Client: The target is the polymerase beta nucleotidyltransferase domain-containing protein from Conservatibacter flavescens: MMFGLTQRVIDKINTVFMAYPEVEKVIIYGSRAKGTFREGSDIDLAMIGEHLNENLRSRIYWQLDDLDTPYLFDLSLLSSITNEKLIADIKRDGQPFYIKNKENE

The starting nanobody, numbered sequentially, is: QVQLQESGGGLVQAGGSLRLSCAASAALDDNYLVGWYRQAPGKERAAAAAAISRGGSSAADSVKGRFTISRDNAKNTVYLQMNSLKPEDTAVYYCAALNLDPDLPDYWGQGTQVTVSS

In silico complex, binder last:
């Protein structure tokens, strides 16, 4: 279990990201990254990728929402976040959640 | 350009401990997430469940109760303290500095082998 999530839930989420080559990295932040979460806490995710856009974010969000999990997702493009306090929180507490698979280093 | 150099890997019996070190050749700004990853034989690197997060003081619990990340900023070094090692922990362990800016490079170490015998 990581971030208060079972491996099964994490695998379901990452299977969605794996379908989108534009997603290079995903950072988890908020209570689950800090370890202050409650059982029903949201899953706060920021996506990183040069070719991501709002249309892709929306499509990915709905696929995450459609997963058979009890969790609510907060999905953002890191490049679109303008709130300086939130950016600072992500830099301080954020942790890698997904990294695009790279064939043989 | 920054180089990351891992050390501290090796062969250890189950139940043992190892401390891995990752030295950066220069200080990294706060746009880099520095952490530890592992790749077991026949598996992909950095599966989220196997990833060991950066900066252990508040949220570094990726391997519950056994692994702890710490940092010495004066030495530009990040450590992975690995306790109660199990054969399942056998893997190549990588230090990585992941850039939050998609236009800038990530840095990866060469990896250090950890082998846990039964």
């Amino acid at each position: 279990m990581m971030f208060g999530l079972t491996q099964r839930v994490i695998d379901k989420i990452n299977t969605v990201f794996m379908a989108y080559p534009e997603v290079e990295k995903v950072i988890i932040y908020g209570s689950r990254a800090k370890g202050t979460f409650r059982e029903g806490s949201d899953i706060d995710l920021a996506m990183i990728g040069e070719h991501l856009n709002e249309n892709l974010r929306s499509r990915i969000y709905w696929q995450l929402d459609d997963l058979d999990t009890p969790y609510l997702f907060d999905l953002s493009l890191l490049s679109s976040i303008t709130n300086e306090k939130l950016i600072a929180d992500i830099k301080r507490d954020g942790q890698p959640f997904y990294i695009k698979n790279k064939e043989n280093e | 350009q920054v180089q990351l150099q891992e050390s501290g890997g090796g062969l250890v019996q189950a139940g043992g401990s190892l401390r891995l070190s990752c030295a950066a050749s220069a200080a990294l700004d706060d746009n880099y997430l520095v952490g530890w990853y592992r790749q077991a034989p026949g598996k992909e690197r950095a599966a989220a469940a196997a990833a060991i997060s950066r900066g252990g003081s508040s949220a570094a619990d990726s391997v519950k109760g056994r692994f702890t990340i710490s940092r010495d900023n004066a030495k530009n070094t990040v450590y992975l303290q690995m306790n109660s090692l199990k054969p399942e922990d056998t893997a190549v362990y990588y230090c990585a500095a992941l850039n939050l800016d998609p236009d800038l490079p990530d840095y990866w170490g060469q990896g250090t082998q950890v082998t846990v015998s039964s």

Consultant: Every structure and outcome here is predicted rather than measured.

Client: What happens with L100F and P102A in the binder's CDR3?

Consultant: The variant underperforms the starting design in silico. Phe100 keeps leucine's contacts with the target's Ile27, Leu78 and Lys91, but Ala102 loses proline's contact with target Ile48. The pose shifts, breaking binder Asp30's salt bridge to Lys91.

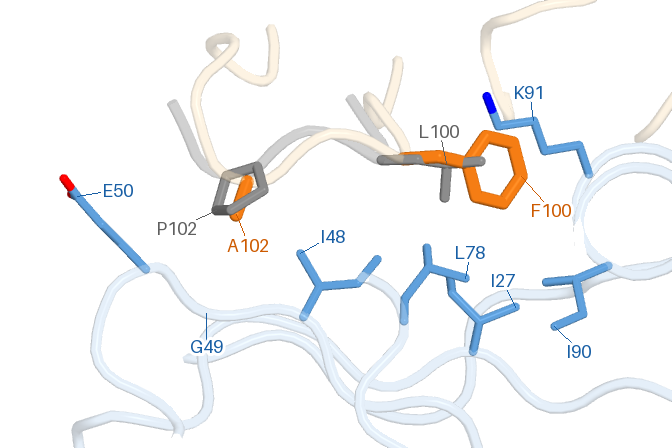
L100F and P102A near target Ile27, Ile48 and Lys91, with old side chains gray, new ones orange and target residues blue. These views use one predicted model apiece and draw its polar contacts as dashes; some don't hold up in repeat predictions, and the text doesn't count them.

Client: And S58T in CDR2 with D106T in CDR3?

Consultant: This pair underperforms. Thr58 gains packing against the target's Phe3 and Gln95, but uncharged Thr106 trades a salt bridge with target Lys25 for contact with Ile99. Binder Asp30 and Asn31 also release target Lys91.

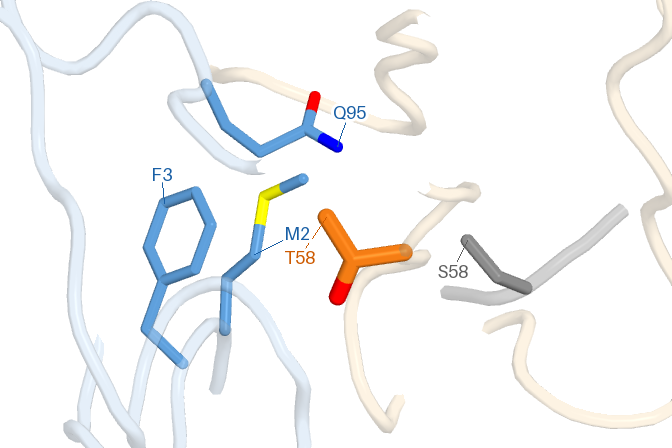
S58T beside target Met2, Phe3 and Gln95.

Client: What about S53G in CDR2 with L100R?

Consultant: It underperforms badly, with no reliable pose predicted. Ser53 had hydrogen-bonded to the target's Gln95. Arginine may be unwelcome where Leu100 met the target's greasy Ile27 and Leu78 and positive Lys91, though this variant cannot separate the mutations.

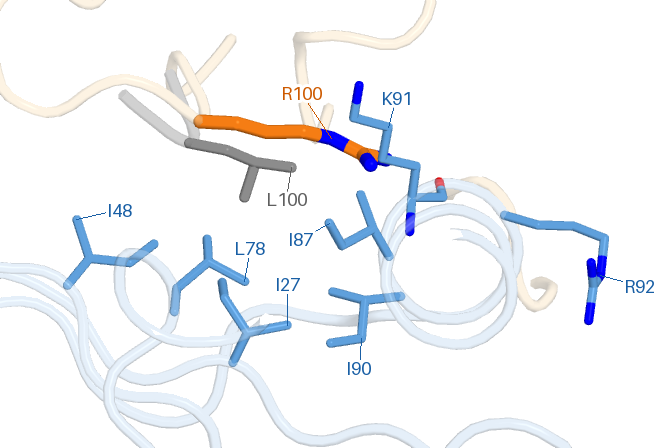
L100R overlaid on the earlier pose, near target Ile27, Leu78 and Lys91.

Client: How does L33Y in CDR1 fare with S53K?

Consultant: The variant underperforms by a wide margin. Position 33 leaves the target's Ile27 for Gln95, Pro96 and a hydrogen bond to the Gly94 backbone. Lys53 loses serine's bond and only grazes target Arg92. The binder shifts, losing both CDR1 polar links to target Lys91.

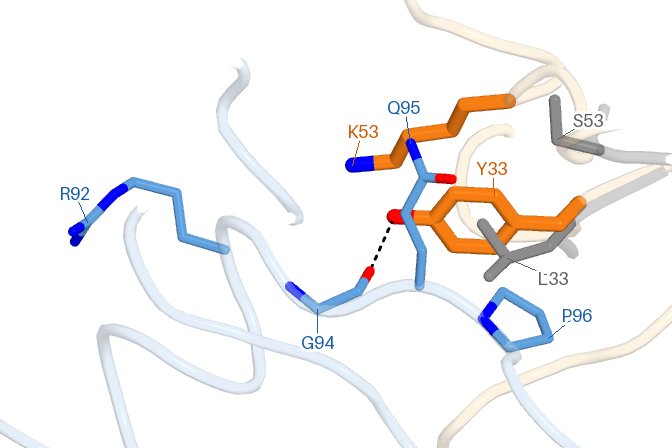
L33Y and S53K with target Arg92, Gly94, Gln95 and Pro96.

Client: What do N99T and L100A do?

Consultant: Together they underperform. Thr99 retains the backbone hydrogen bond to the target's Lys25. Ala100 keeps target Ile27 but exchanges Leu78 and Lys91 for Gly94 and Gln95 as the pose moves, suggesting alanine is too short to fill leucine's place.

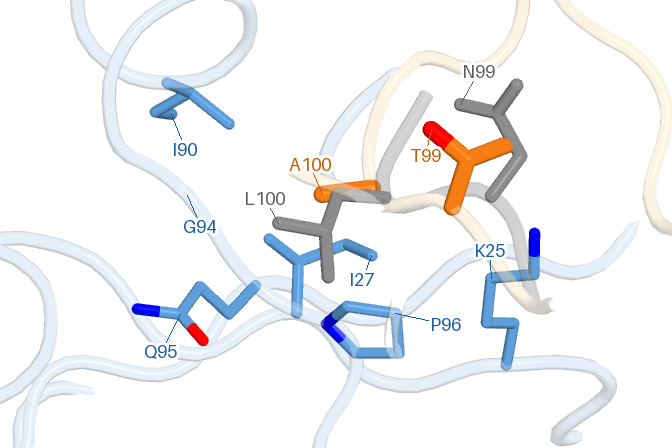
N99T and L100A with target Lys25, Ile27, Gly94 and Gln95.

Client: And S53G alone?

Consultant: It strongly outperforms the start in silico and becomes the current lead. Glycine gives up the hydrogen bond to the target's Gln95, but binder Arg54 now bonds to the target's Gly94 backbone, and binder Leu33 reaches Lys91. Glycine's flexibility may let the loop settle. This also implicates L100R in the earlier pair's result.

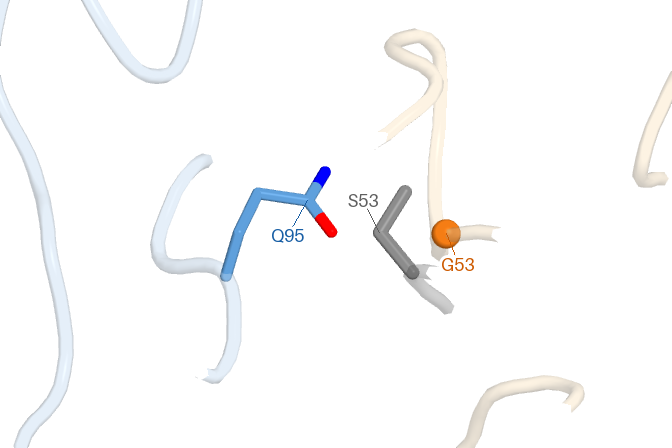
S53G beside target Gln95.

Client: What does R54G do to the current lead?

Consultant: The variant underperforms heavily. Arg54 hydrogen-bonded to the target's backbone at Lys91 and Gly94, and through its own backbone to Gln95. Gly54 merely brushes target Arg92, so arginine's long reach and multiple donors appear important.

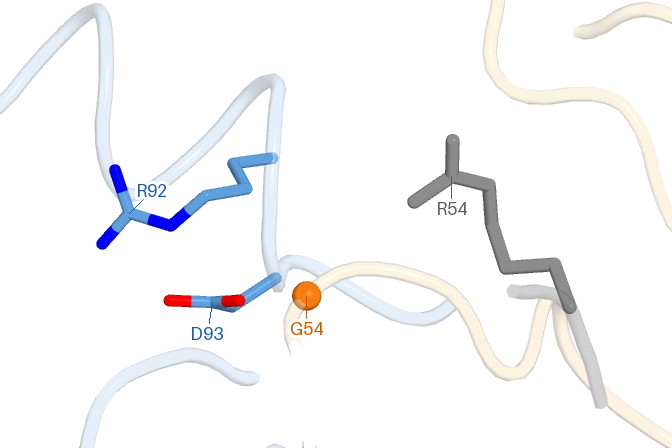
R54G near target Arg92 and Asp93.

Client: And G55N, next along CDR2?

Consultant: It underperforms. Neither residue touches the target consistently. Elsewhere, binder Leu33 loses target Lys91 while other contacts form, leaving no clear explanation.

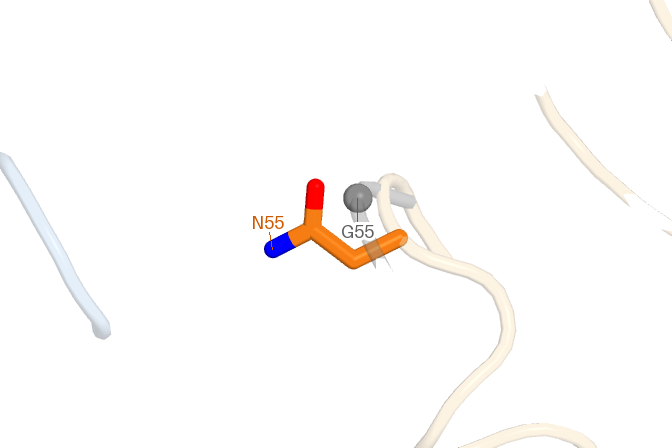
G55N, with no target residue close enough to draw.

Client: What if G55N comes with N99S?

Consultant: That variant ties with the current lead, which stays. Asn55 now hydrogen-bonds to the target's Arg92 backbone, and Ser99 preserves the backbone bond to target Lys25. Serine may offset the cost of G55N.

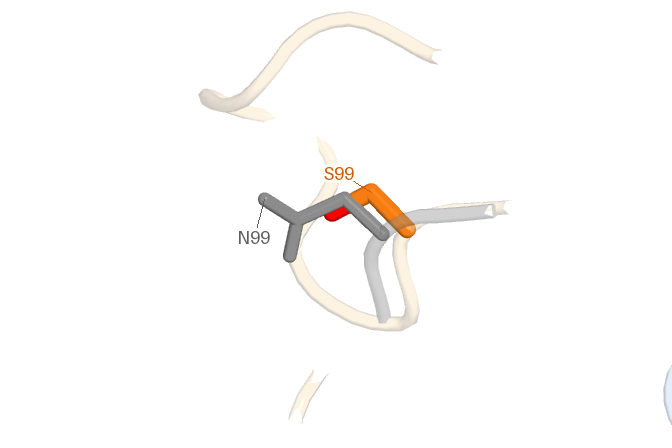
N99S, with no target residue close enough to draw.

Client: How about P102A by itself?

Consultant: Alanine underperforms here. It keeps the target's Gly49 and Glu50 but loses Ile48. Proline's ring probably supplies that hydrophobic contact and may also stiffen CDR3.

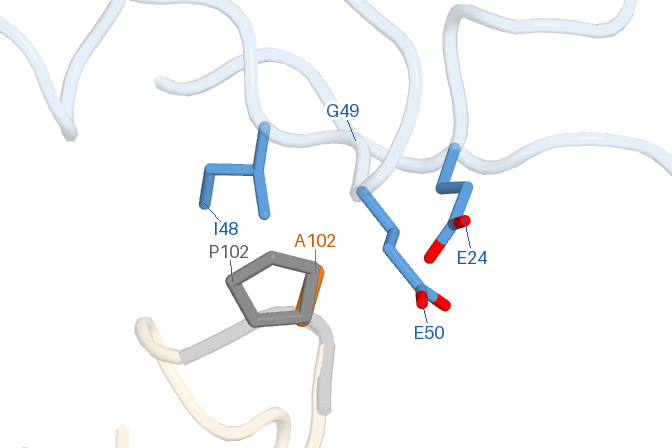
P102A with target Glu24, Ile48, Gly49 and Glu50.

Client: What comes of A51Y with G55N, both in CDR2?

Consultant: They underperform markedly. Ala51 hardly reached the target's Met2 and Pro96, whereas Tyr51 lies against Gln95 and Pro96, and Asn55 meets target Arg92. However, the pose shifts, and binder Asp30 and Leu33 stop packing against target Lys91.

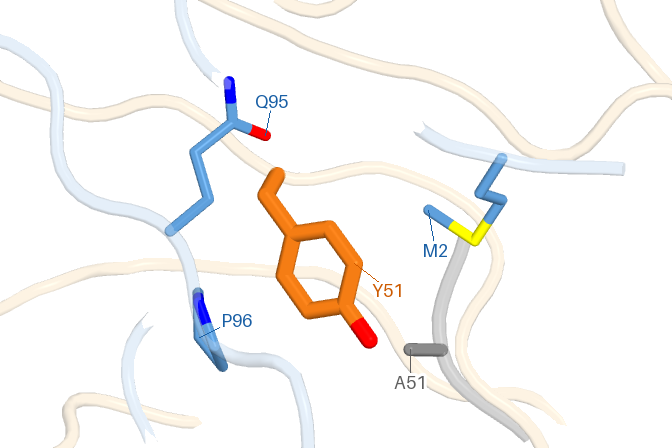
A51Y with target Met2, Gln95 and Pro96.

Client: And N99S with D103T in CDR3?

Consultant: This variant outperforms the current lead and replaces it. Ser99 holds the same backbone bond to the target's Lys25. Asp103 sat near the target's equally negative Glu50, while neutral Thr103 packs against it. Relieved repulsion is plausible, though either mutation could contribute.

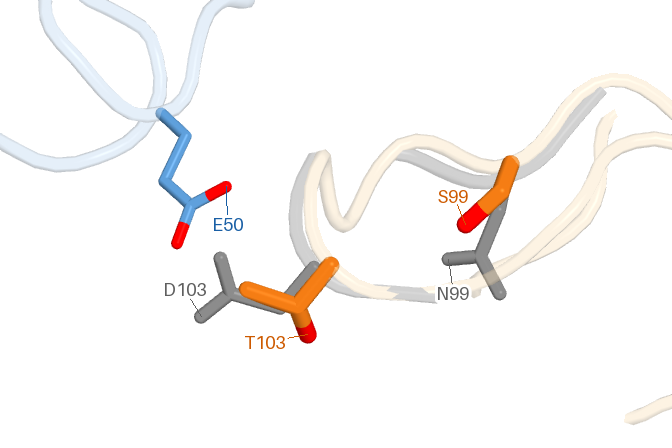
N99S and D103T with target Glu50.

Client: What about D30S with R54K?

Consultant: The pair underperforms. Ser30 cannot make aspartate's salt bridge to the target's Lys91. Lys54 keeps the charge but none of arginine's hydrogen bonds to target Lys91, Arg92, Gly94 and Gln95, suggesting charge alone is insufficient.

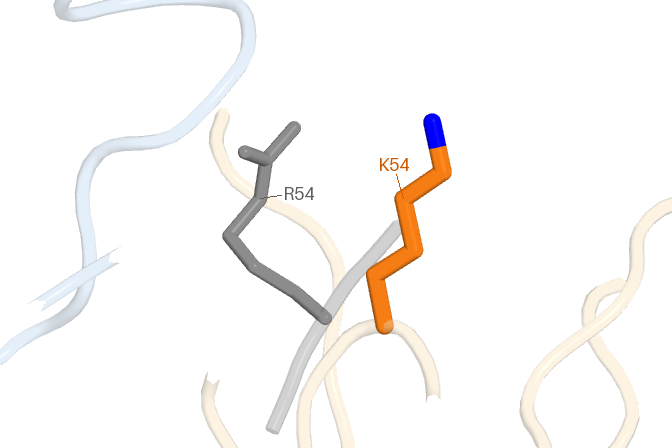
R54K, with no target residue close enough to draw.

Client: How do D30E and L33F compare?

Consultant: They underperform the current lead. The longer Glu30 still touches the target's Lys91, but without the salt bridge. Phe33 adds target Gly94, Gln95 and Pro96 to leucine's Ile27 and Lys91, yet broader coverage does not rescue the pair.

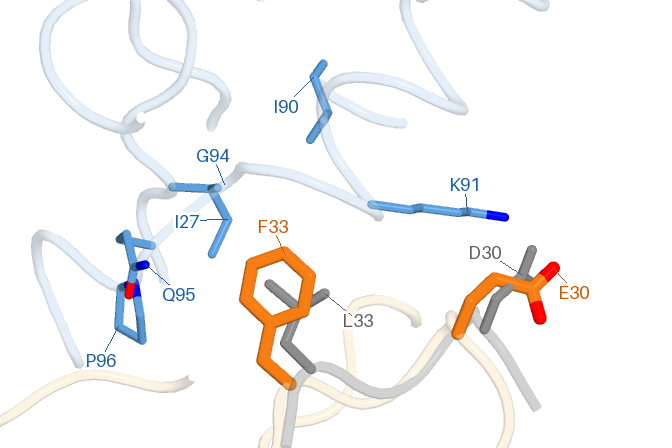
D30E and L33F with target Ile27, Lys91, Gln95 and Pro96.

Client: And D30Y with S99H?

Consultant: This one underperforms severely. Tyr30 rests against the target's Lys91 but has no charge to pair with it. His99 keeps the backbone bond to target Lys25, while binder Leu100 loses target Ile27, perhaps displaced by its bulkier neighbor.

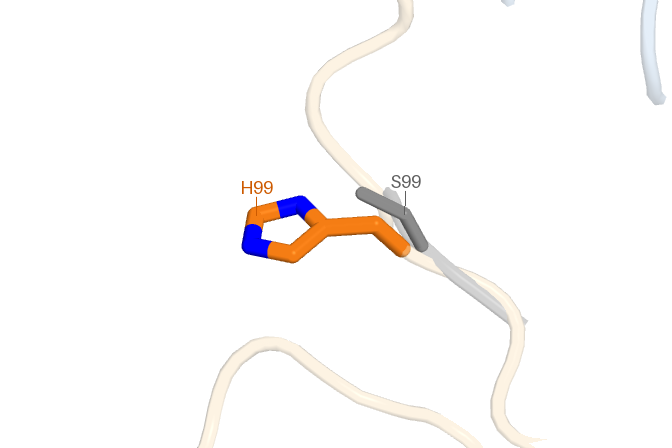
S99H, with no target residue close enough to draw.

Client: What does D106E do?

Consultant: It underperforms in silico. Glutamate retains the salt bridge to the target's Lys25 and adds packing there, while binder Ala48 loses target Tyr98. The contacts do not clearly account for the drop.

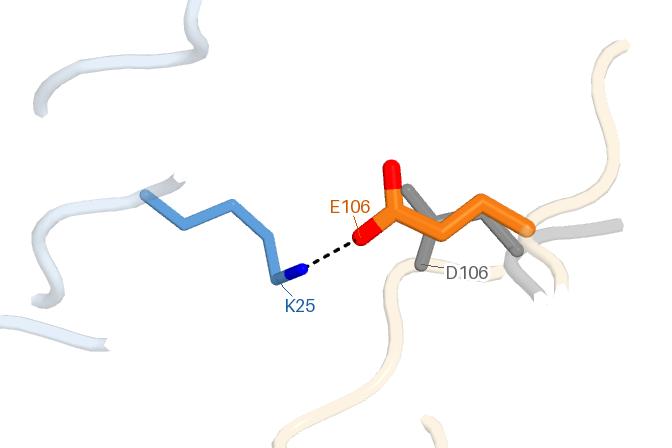
D106E with target Lys25.

Client: What about A50D with A51Y in CDR2?

Consultant: The variant outperforms the current lead and takes over. Position 50 has no steady target contact before or after. Tyr51 packs against the target's Gln95 and Pro96 and hydrogen-bonds to Gln95, although binder Arg54 loses its own bond there. Tyrosine fared very differently alongside G55N in an earlier lead, so context appears to matter, and neither mutation earns sole credit.

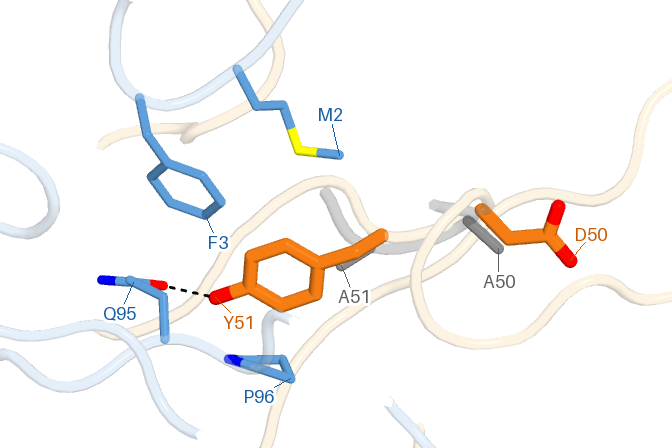
A50D and A51Y with target Met2, Phe3, Gln95 and Pro96.

Client: And S99W?

Consultant: Tryptophan underperforms drastically, and the prediction finds no dependable pose. Serine bonded to the target's Lys25 through its backbone, and a large ring probably cannot fit that loop arrangement.

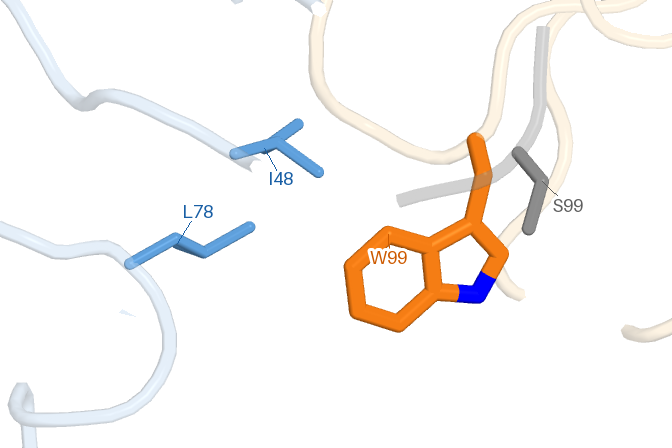
S99W overlaid on the earlier pose, near target Ile48 and Leu78.

Client: Which design is best overall?

Consultant: The one carrying A50D, A51Y, S53G, N99S and D103T, which far outperforms the start in silico and has a confidently predicted interface: QVQLQESGGGLVQAGGSLRLSCAASAALDDNYLVGWYRQAPGKERAAAADYIGRGGSSAADSVKGRFTISRDNAKNTVYLQMNSLKPEDTAVYYCAALSLDPTLPDYWGQGTQVTVSS

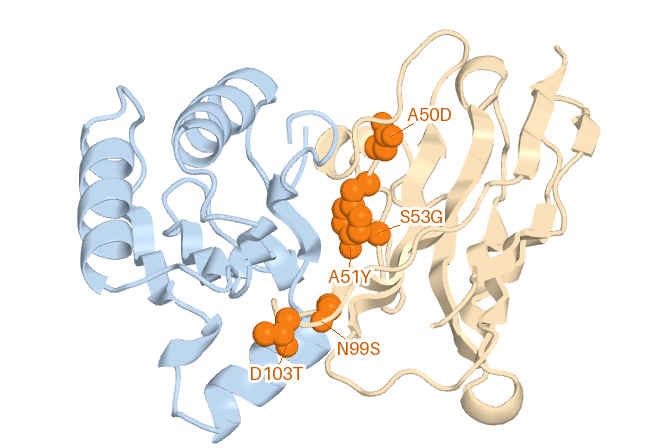
The final complex, with the target pale blue, the binder pale orange and changed side chains as orange spheres.

Client: What does this target want from a binder?

Consultant: The predictions favor a hydrophobic CDR3 center flanked by well-placed polar contacts. Binder Leu100 covers the target's Ile27, Leu78 and Lys91, Leu98 meets its Pro96 and Ile99, and Pro102 reaches its Ile48. Aspartates at binder positions 30 and 106 pair with target Lys91 and Lys25, respectively.

In CDR2, they favor Gly53 beside Arg54, which bonds to the target's backbone at Lys91, Arg92 and Gly94. Supported only in combinations are Tyr51 against target Gln95 and Pro96, alongside Asp50, and neutral Thr103 against target Glu50, alongside a small Ser99.

They disfavor bulky rings at binder position 99, arginine at 100, alanine at 102, and replacing Arg54 or lengthening Asp106. Extra contacts elsewhere did not make up for loosening CDR1's hold on the target's Lys91.